The starting design is a 124-residue nanobody with no reliably predicted position on its target, a bacterial OmpR/PhoB-type domain-containing protein. Every structure and change in binding described here comes from a computer model's assessment, with nothing measured.

Target sequence: MNGLVIDKGRHRVTLHGLELQLTMTEFGILTLLAEKQGWVFSRQQIIDAVRGYDFLVTPRAVDVQIFGLRKKLGDFGTMIETVRGMGYRFKSQEEGNDSL

Starting nanobody: QVQLVESGGGLVQAGGSLKVSCAASGRTIRYYAMAWFRQAPGKEREFVSGIDRDGRTDYADSVKGRFTISRDNTKNTVSLQMDSLKPEDTAVYYCAAAIAFLAETWSEEDIEYWGQGTQVTVSS

This is the structural model for those sequences.
Amino acid sequence: MNGLVIDKGRHRVTLHGLELQLTMTEFGILTLLAEKQGWVFSRQQIIDAVRGYDFLVTPRAVDVQIFGLRKKLGDFGTMIETVRGMGYRFKSQEEGNDSL
Amino acid sequence: QVQLVESGGGLVQAGGSLKVSCAASGRTIRYYAMAWFRQAPGKEREFVSGIDRDGRTDYADSVKGRFTISRDNTKNTVSLQMDSLKPEDTAVYYCAAAIAFLAETWSEEDIEYWGQGTQVTVSS
Repeated sequence: MNGLVIDKGRHRVTLHGLELQLTMTEFGILTLLAEKQGWVFSRQQIIDAVRGYDFLVTPRAVDVQIFGLRKKLGDFGTMIETVRGMGYRFKSQEEGNDSL
Repeated sequence: QVQLVESGGGLVQAGGSLKVSCAASGRTIRYYAMAWFRQAPGKEREFVSGIDRDGRTDYADSVKGRFTISRDNTKNTVSLQMDSLKPEDTAVYYCAAAIAFLAETWSEEDIEYWGQGTQVTVSS
């Protein structure tokens, strides 16, 4: 683990031993991206995965959530990458979970 | 909210250089894509240069090779070094911030926050 621990059962995330206060949506996005490192998820795929009431949630709302999530992750937020024209991914480091 | 304040504008002779800066307050710019737009009298505001959160830069064709954008997240600033200035560069220069930049080209529609602008005048 590179200091990020995701406890799905308790809906809890710690970074370097300190608990992060994530919203349900932020937690869902982080979990989705981290489970398939290196995989690019479109904004619509993220909406669908984290509870897409699609007529009330826009691609822009995903951008706002990613922005907030990156802020809460501090320096670790660089692991969430923007792929221009496509969407977002959790950075894959040499096929590795070394950064996790 | 983010407040963006430009500085460094002024009068300069053609062929000269000028550096405009944008200081952000309220929030760190670390997570924003940042850009410069400009508006000449009687014209629409146009993209000049951008720099995303990862440091990748873009330039309008009219300024490539003459202008350099940079960001300093520690000082919470973005700067535009303008060399080899021409009279057609005369405009109000606006600092801009976007919370996301997924498009392949820069557009005013992607901008969340605008500065008030700083005047750059290039005399012939």

Residues are numbered sequentially along each chain, without an antibody numbering scheme. Each design edits the incumbent, the best nanobody so far, in its binding loops (CDRs).

## Design 1: L102->D

Problem: What does L102->D do, replacing a CDR3 leucine whose contacts are unknown?

Solution: It is expected to hurt, so the start remains the incumbent. Neither version sits reliably enough to show why.

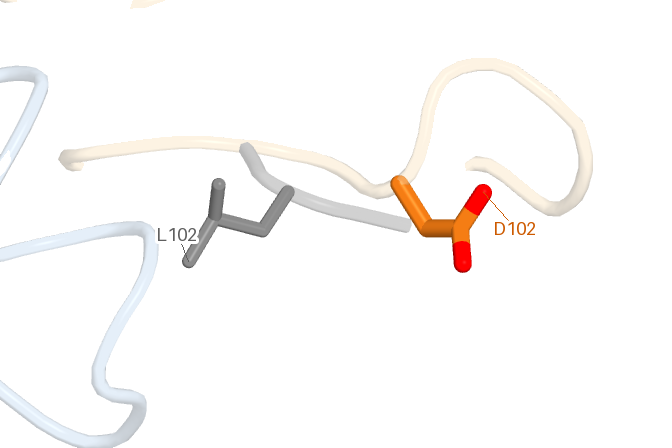
L102->D, with the old binder overlaid on the new pose: old side chains are gray, new ones orange and target residues blue, though none is near enough here. In every panel, a dashed line is a polar contact in that particular model; the text follows the consensus of the predictions, so the two can differ.

## Design 2: R30->D

Problem: R30 in CDR1 has no assignable partner. How does reversing its charge with R30->D fare?

Solution: The design is inferior by the score. Its placement stays uncertain, leaving the loss unexplained.

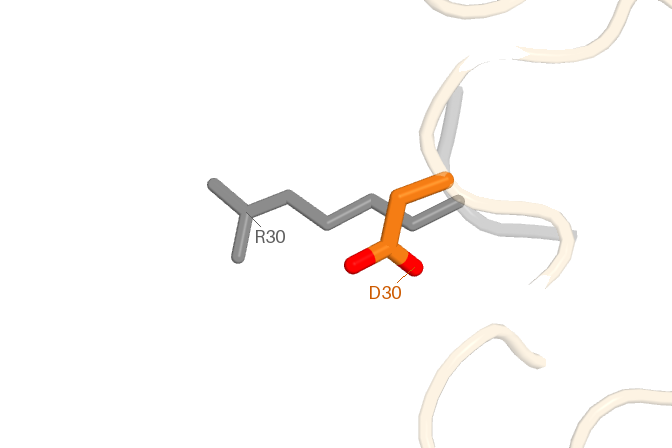
R30->D, with the old binder overlaid on the new pose and no target residue nearby.

## Design 3: R53->T and E112->W

Problem: What if R53->T in CDR2 and E112->W in CDR3 remove two charges, neither with known contacts?

Solution: Binding is predicted to weaken. There is still no dependable pose, and the edits' effects cannot be separated.

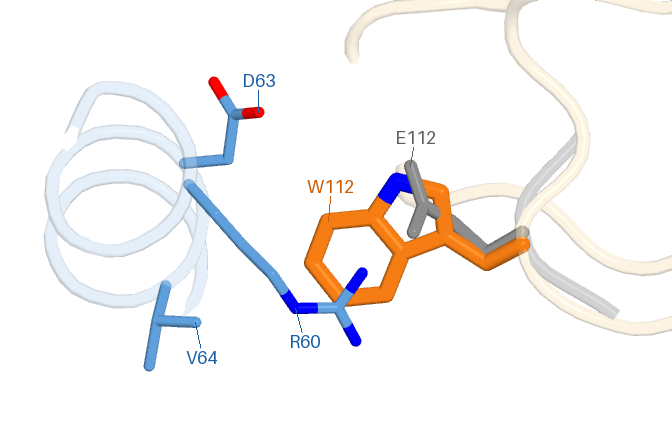
E112->W near target R60, D63 and V64, with the old binder overlaid on the new pose.

## Design 4: E104->V

Problem: E104->V swaps a CDR3 acid, its partners unknown, for a small hydrophobic residue. What follows?

Solution: The swap is expected to hurt. The nanobody remains unplaced, so contacts offer no reason.

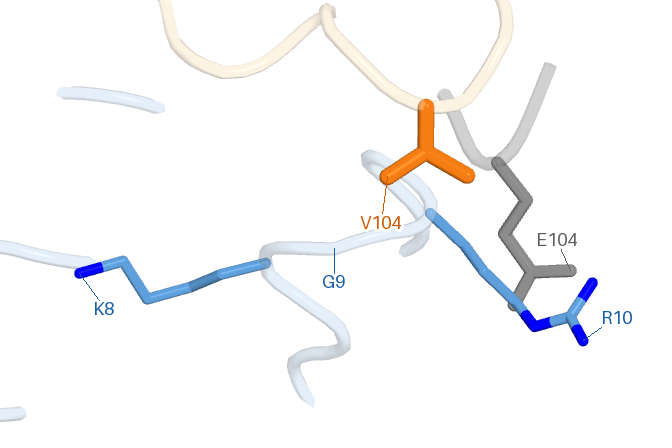
E104->V near target K8, G9 and R10, with the old binder overlaid on the new pose.

## Design 5: R53->Y

Problem: How does R53->Y fare, putting an aromatic ring where CDR2's arginine has no established contacts?

Solution: This design is predicted to bind more tightly and becomes the incumbent. A credible pose emerges, with Y53 lying against target R70 and hydrogen bonding to it and to the target's I80 backbone. Tyrosine probably suits a spot where arginine would face another positive charge.

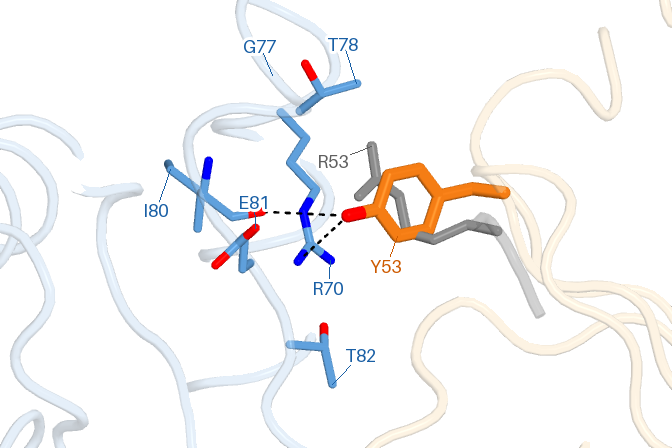
R53->Y among target residues including R70, T78 and I80.

## Design 6: D58->Q and L102->Y

Problem: D58 in CDR2 forms a salt bridge with target R84. L102 rests against target R43 and G87 and shares a backbone hydrogen bond with G85. What do D58->Q and L102->Y do?

Solution: Predicted binding is about level, and the incumbent stays. Y102 keeps leucine's contacts and adds packing against target G85, M86 and Y88. Q58 touches target R84, which loses its salt bridges to binder D52 and D58, along with its repulsive approach to binder R56. Gains and losses may cancel.

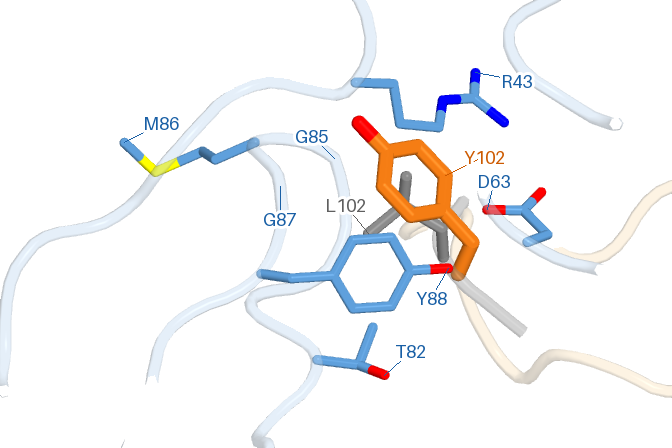
L102->Y beside target R43, G85, M86, G87 and Y88.

## Design 7: E104->D

Problem: Binder E104 leans on target G85. Does shortening it with E104->D matter?

Solution: The score hardly moves, and the edit is dropped. D104 only grazes G85, suggesting that this packing contributes little.

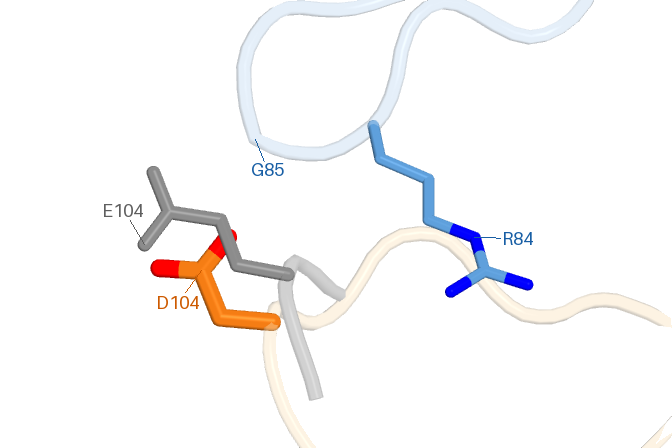
E104->D beside target R84 and G85.

## Design 8: A103->Q

Problem: A103 in CDR3 just brushes target R84 and G85. What does the longer, polar side chain of A103->Q bring?

Solution: No real change is expected, so alanine stays. Q103 skims R84, while binder L102 gains contact with target Y88 and binder E104 leaves target G85. The extra length apparently finds no useful partner.

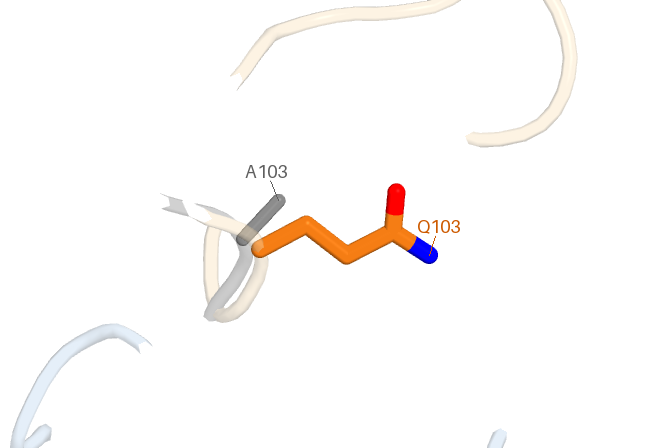
A103->Q, with no target residue close enough to draw.

## Design 9: E112->L

Problem: Binder E112 makes a salt bridge with target R60. What happens when E112->L makes it hydrophobic?

Solution: The design is predicted to bind far more weakly and loses its defined pose. Leucine cannot pair with arginine's charge, so that bridge may help anchor CDR3.

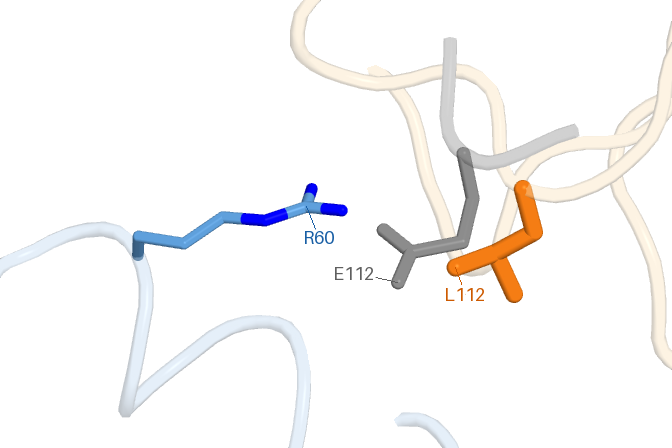
E112->L beside target R60.

## Design 10: Y32->K

Problem: Y32 in CDR1 sits against target F67. How does trading ring for charge with Y32->K turn out?

Solution: It is expected to hurt badly, and the placement becomes uncertain. Lysine is probably a poor cover for the hydrophobic phenylalanine.

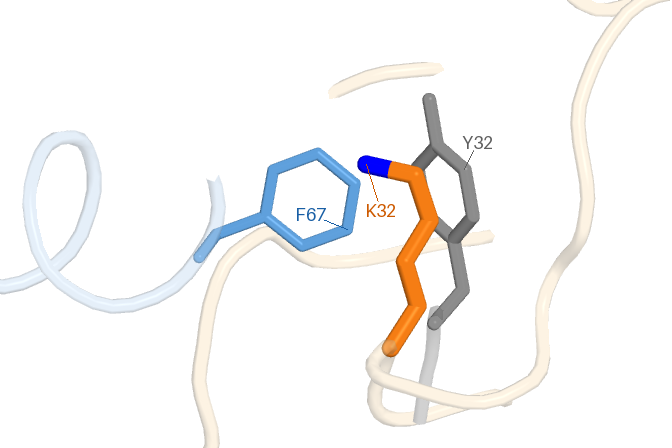
Y32->K beside target F67.

## Design 11: Y53->D and I99->W

Problem: Binder Y53 engages target R70 and the I80 backbone, while I99 in CDR3 nestles against target R60, V64 and F67. What comes of Y53->D with I99->W?

Solution: The pair is far inferior by the score, with no trustworthy pose. Lost tyrosine packing, crowding by tryptophan or both could be responsible.

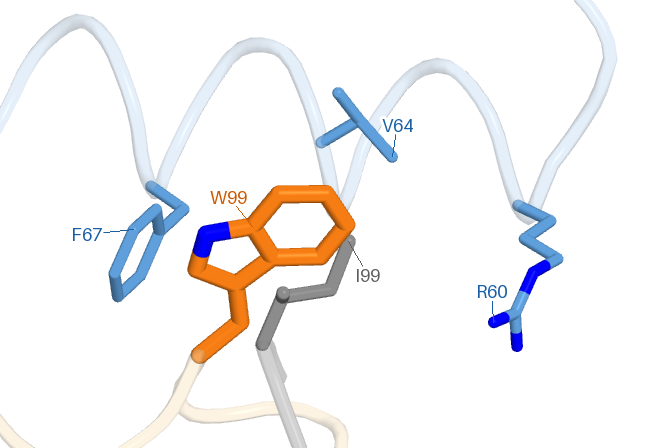
I99->W beside target R60, V64 and F67.

## Design 12: L102->G

Problem: L102->G removes the side chain touching target R43 and G87, at a position whose backbone bonds to target G85. What is the effect?

Solution: Weaker binding is predicted, and the pose is no longer clear. Glycine likely gives up packing and loosens the loop, whereas leucine and tyrosine both fill the space.

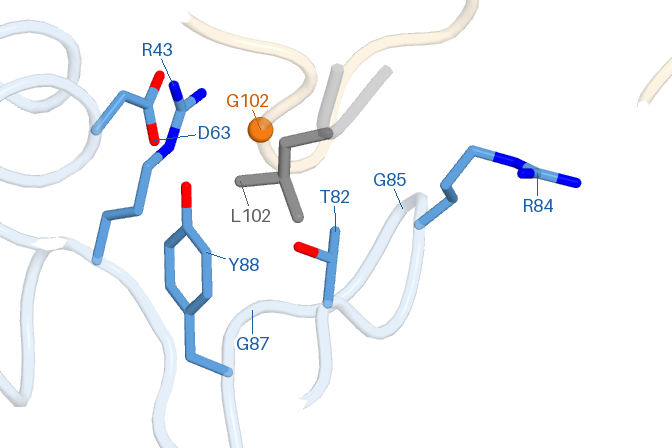
L102->G near target R43, G85, G87 and Y88.

## Design 13: R56->D and A103->G

Problem: R56 in CDR2 presses against the similarly charged target R84, and binder A103 lightly touches R84 and G85. How do R56->D and A103->G fare together?

Solution: They are expected to help, and both enter the incumbent. D56 and G103 make only glancing contacts. Binder Y53 gains packing against target G77 but loses its hydrogen bonds to R70 and I80, and binder D58 loses its bridge to R84. Relief of charge repulsion is a plausible cause, though neither edit is tested alone.

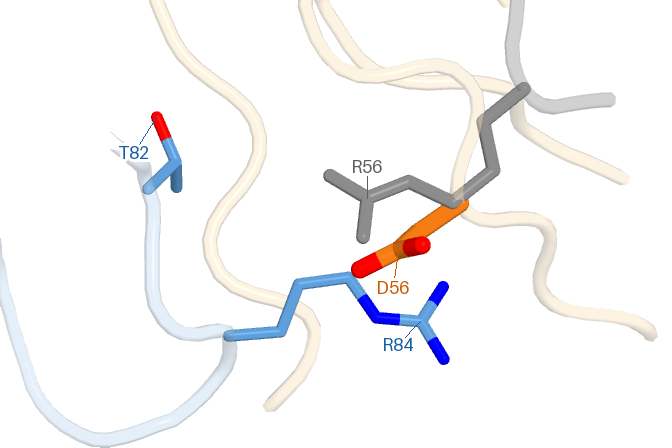
R56->D beside target T82 and R84.

## Design 14: Y31->S and I99->L

Problem: Y31 in CDR1 covers target F67, R70 and K71, and binder I99 meets target R60, D63, V64 and F67. What if Y31->S shrinks one while I99->L reshapes the other?

Solution: Predicted binding falls sharply, and the nanobody cannot be placed reliably. Losing the ring or moving the side-chain branch might each disrupt the fit around F67.

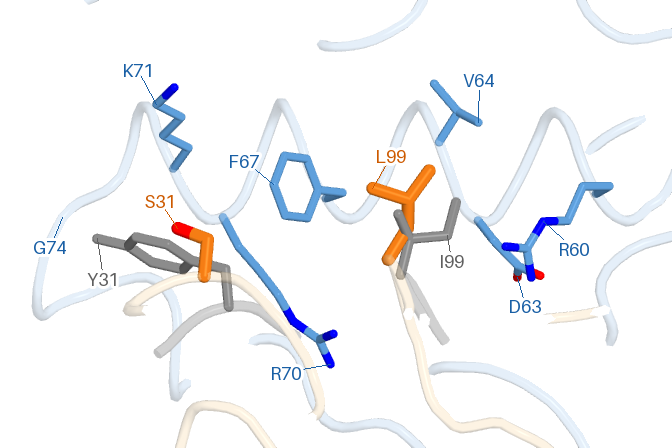
Y31->S and I99->L near target R60, V64, F67, R70 and K71.

## Design 15: F101->D

Problem: F101 in CDR3 lies against target R84. How does an acid compare, through F101->D?

Solution: It is far inferior by the score. D101 scarcely reaches target T82 and R84 and forms no salt bridge. A broad ring against arginine seems more valuable here than a short side chain of opposite charge.

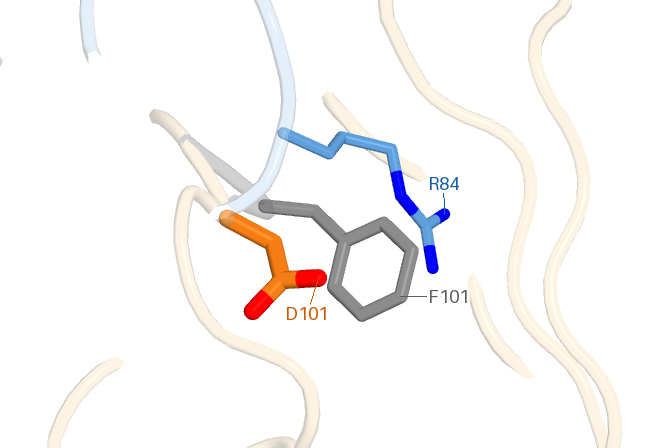
F101->D beside target R84.

## Design 16: A100->Y

Problem: A100 in CDR3 contacts target D63. What does the much larger side chain of A100->Y do?

Solution: The design is predicted to bind much more weakly. Y100 touches target R60 and D63 and hydrogen bonds to R60, so its contacts do not explain the loss. Its bulk may strain the surrounding fit.

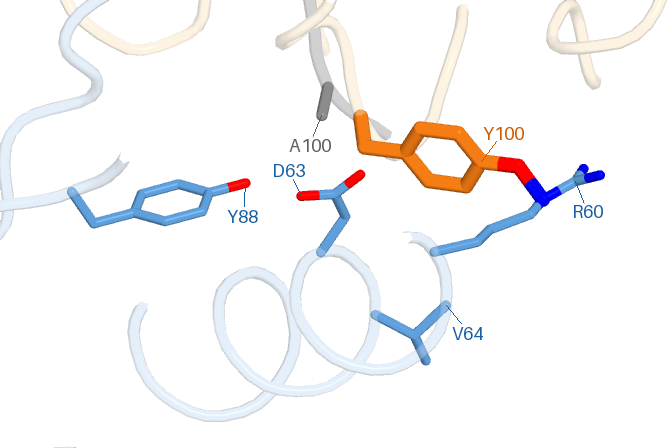
A100->Y among target R60, D63, V64 and Y88.

## Design 17: Y53->E

Problem: Binder Y53 now rests on target R70, G77 and T78, hydrogen bonding to the T78 backbone. What happens when Y53->E puts an acid there?

Solution: The edit is expected to hurt severely, and no dependable pose remains. Opposite charge near R70 apparently cannot replace tyrosine's packing and hydrogen bonding.

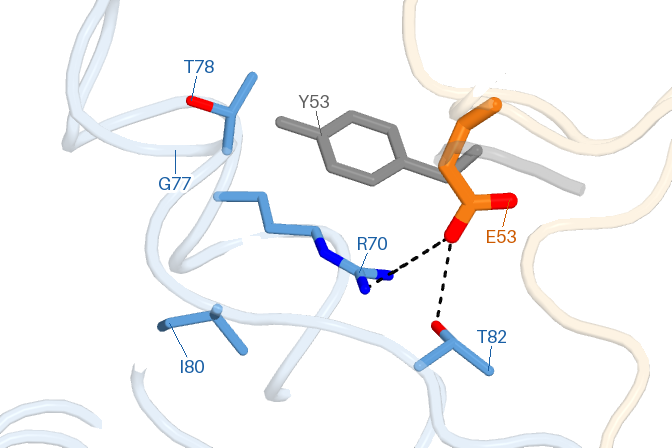
Y53->E near target R70, G77 and T78.

## Design 18: A100->P

Problem: A100->P replaces the alanine touching target D63 with a residue that restricts the backbone. How does it fare?

Solution: It is far superior by the score and becomes the incumbent. P100 packs against target F67, and the backbones of binder I99 and P100 both hydrogen bond to target R60. Binder D58 regains its bridge to target R84, and L102 adds packing against target G85. Compact proline may hold CDR3 in a matching shape without tyrosine's bulk.

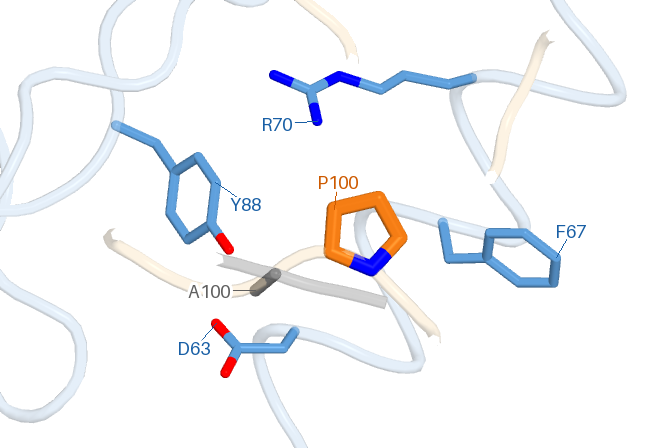
A100->P among target D63, F67, R70 and Y88.

## What this target wants

Design 18 is the best overall, carrying R53->Y, R56->D, A100->P and A103->G. It has a confidently modelled interface and is predicted to bind far more tightly than the start.

Final sequence: QVQLVESGGGLVQAGGSLKVSCAASGRTIRYYAMAWFRQAPGKEREFVSGIDYDGDTDYADSVKGRFTISRDNTKNTVSLQMDSLKPEDTAVYYCAAAIPFLGETWSEEDIEYWGQGTQVTVSS

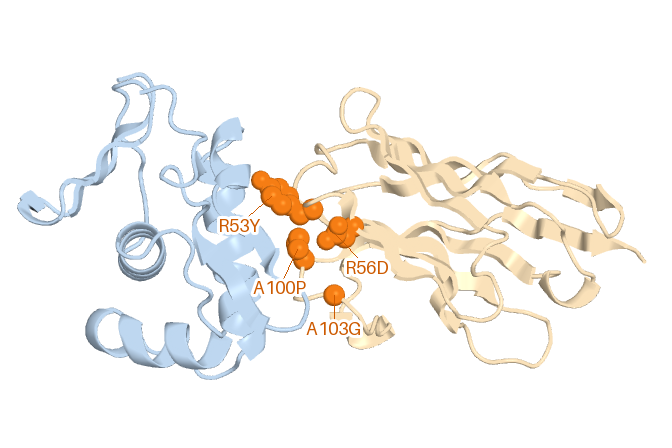
The final complex, with the target pale blue, the binder pale orange and side chains changed from the start as orange spheres.

The predictions favor aromatic and compact hydrophobic residues around target F67, supplied by binder Y31, Y32, I99 and P100. They also favor tyrosine at binder position 53 against target R70, phenylalanine at 101 against target R84, and a substantial side chain such as leucine at 102, along target G85 to Y88. Binder positions 103 and 104 look more tolerant, although valine at 104 is disfavored in the starting design.

Charge pairs appear to support this packing: in the final model, binder D58 meets target R84, binder D110 meets target R60, and binder R30 meets target D75. The predictions also favor keeping binder E112 and, less certainly, removing the positive charge at 56. They argue against acids at 30, 53, 101 and 102, lysine at 32, tyrosine at 100 and glycine at 102. Even beside this target's arginines, they prefer a well-seated aromatic ring to an acid put in its place.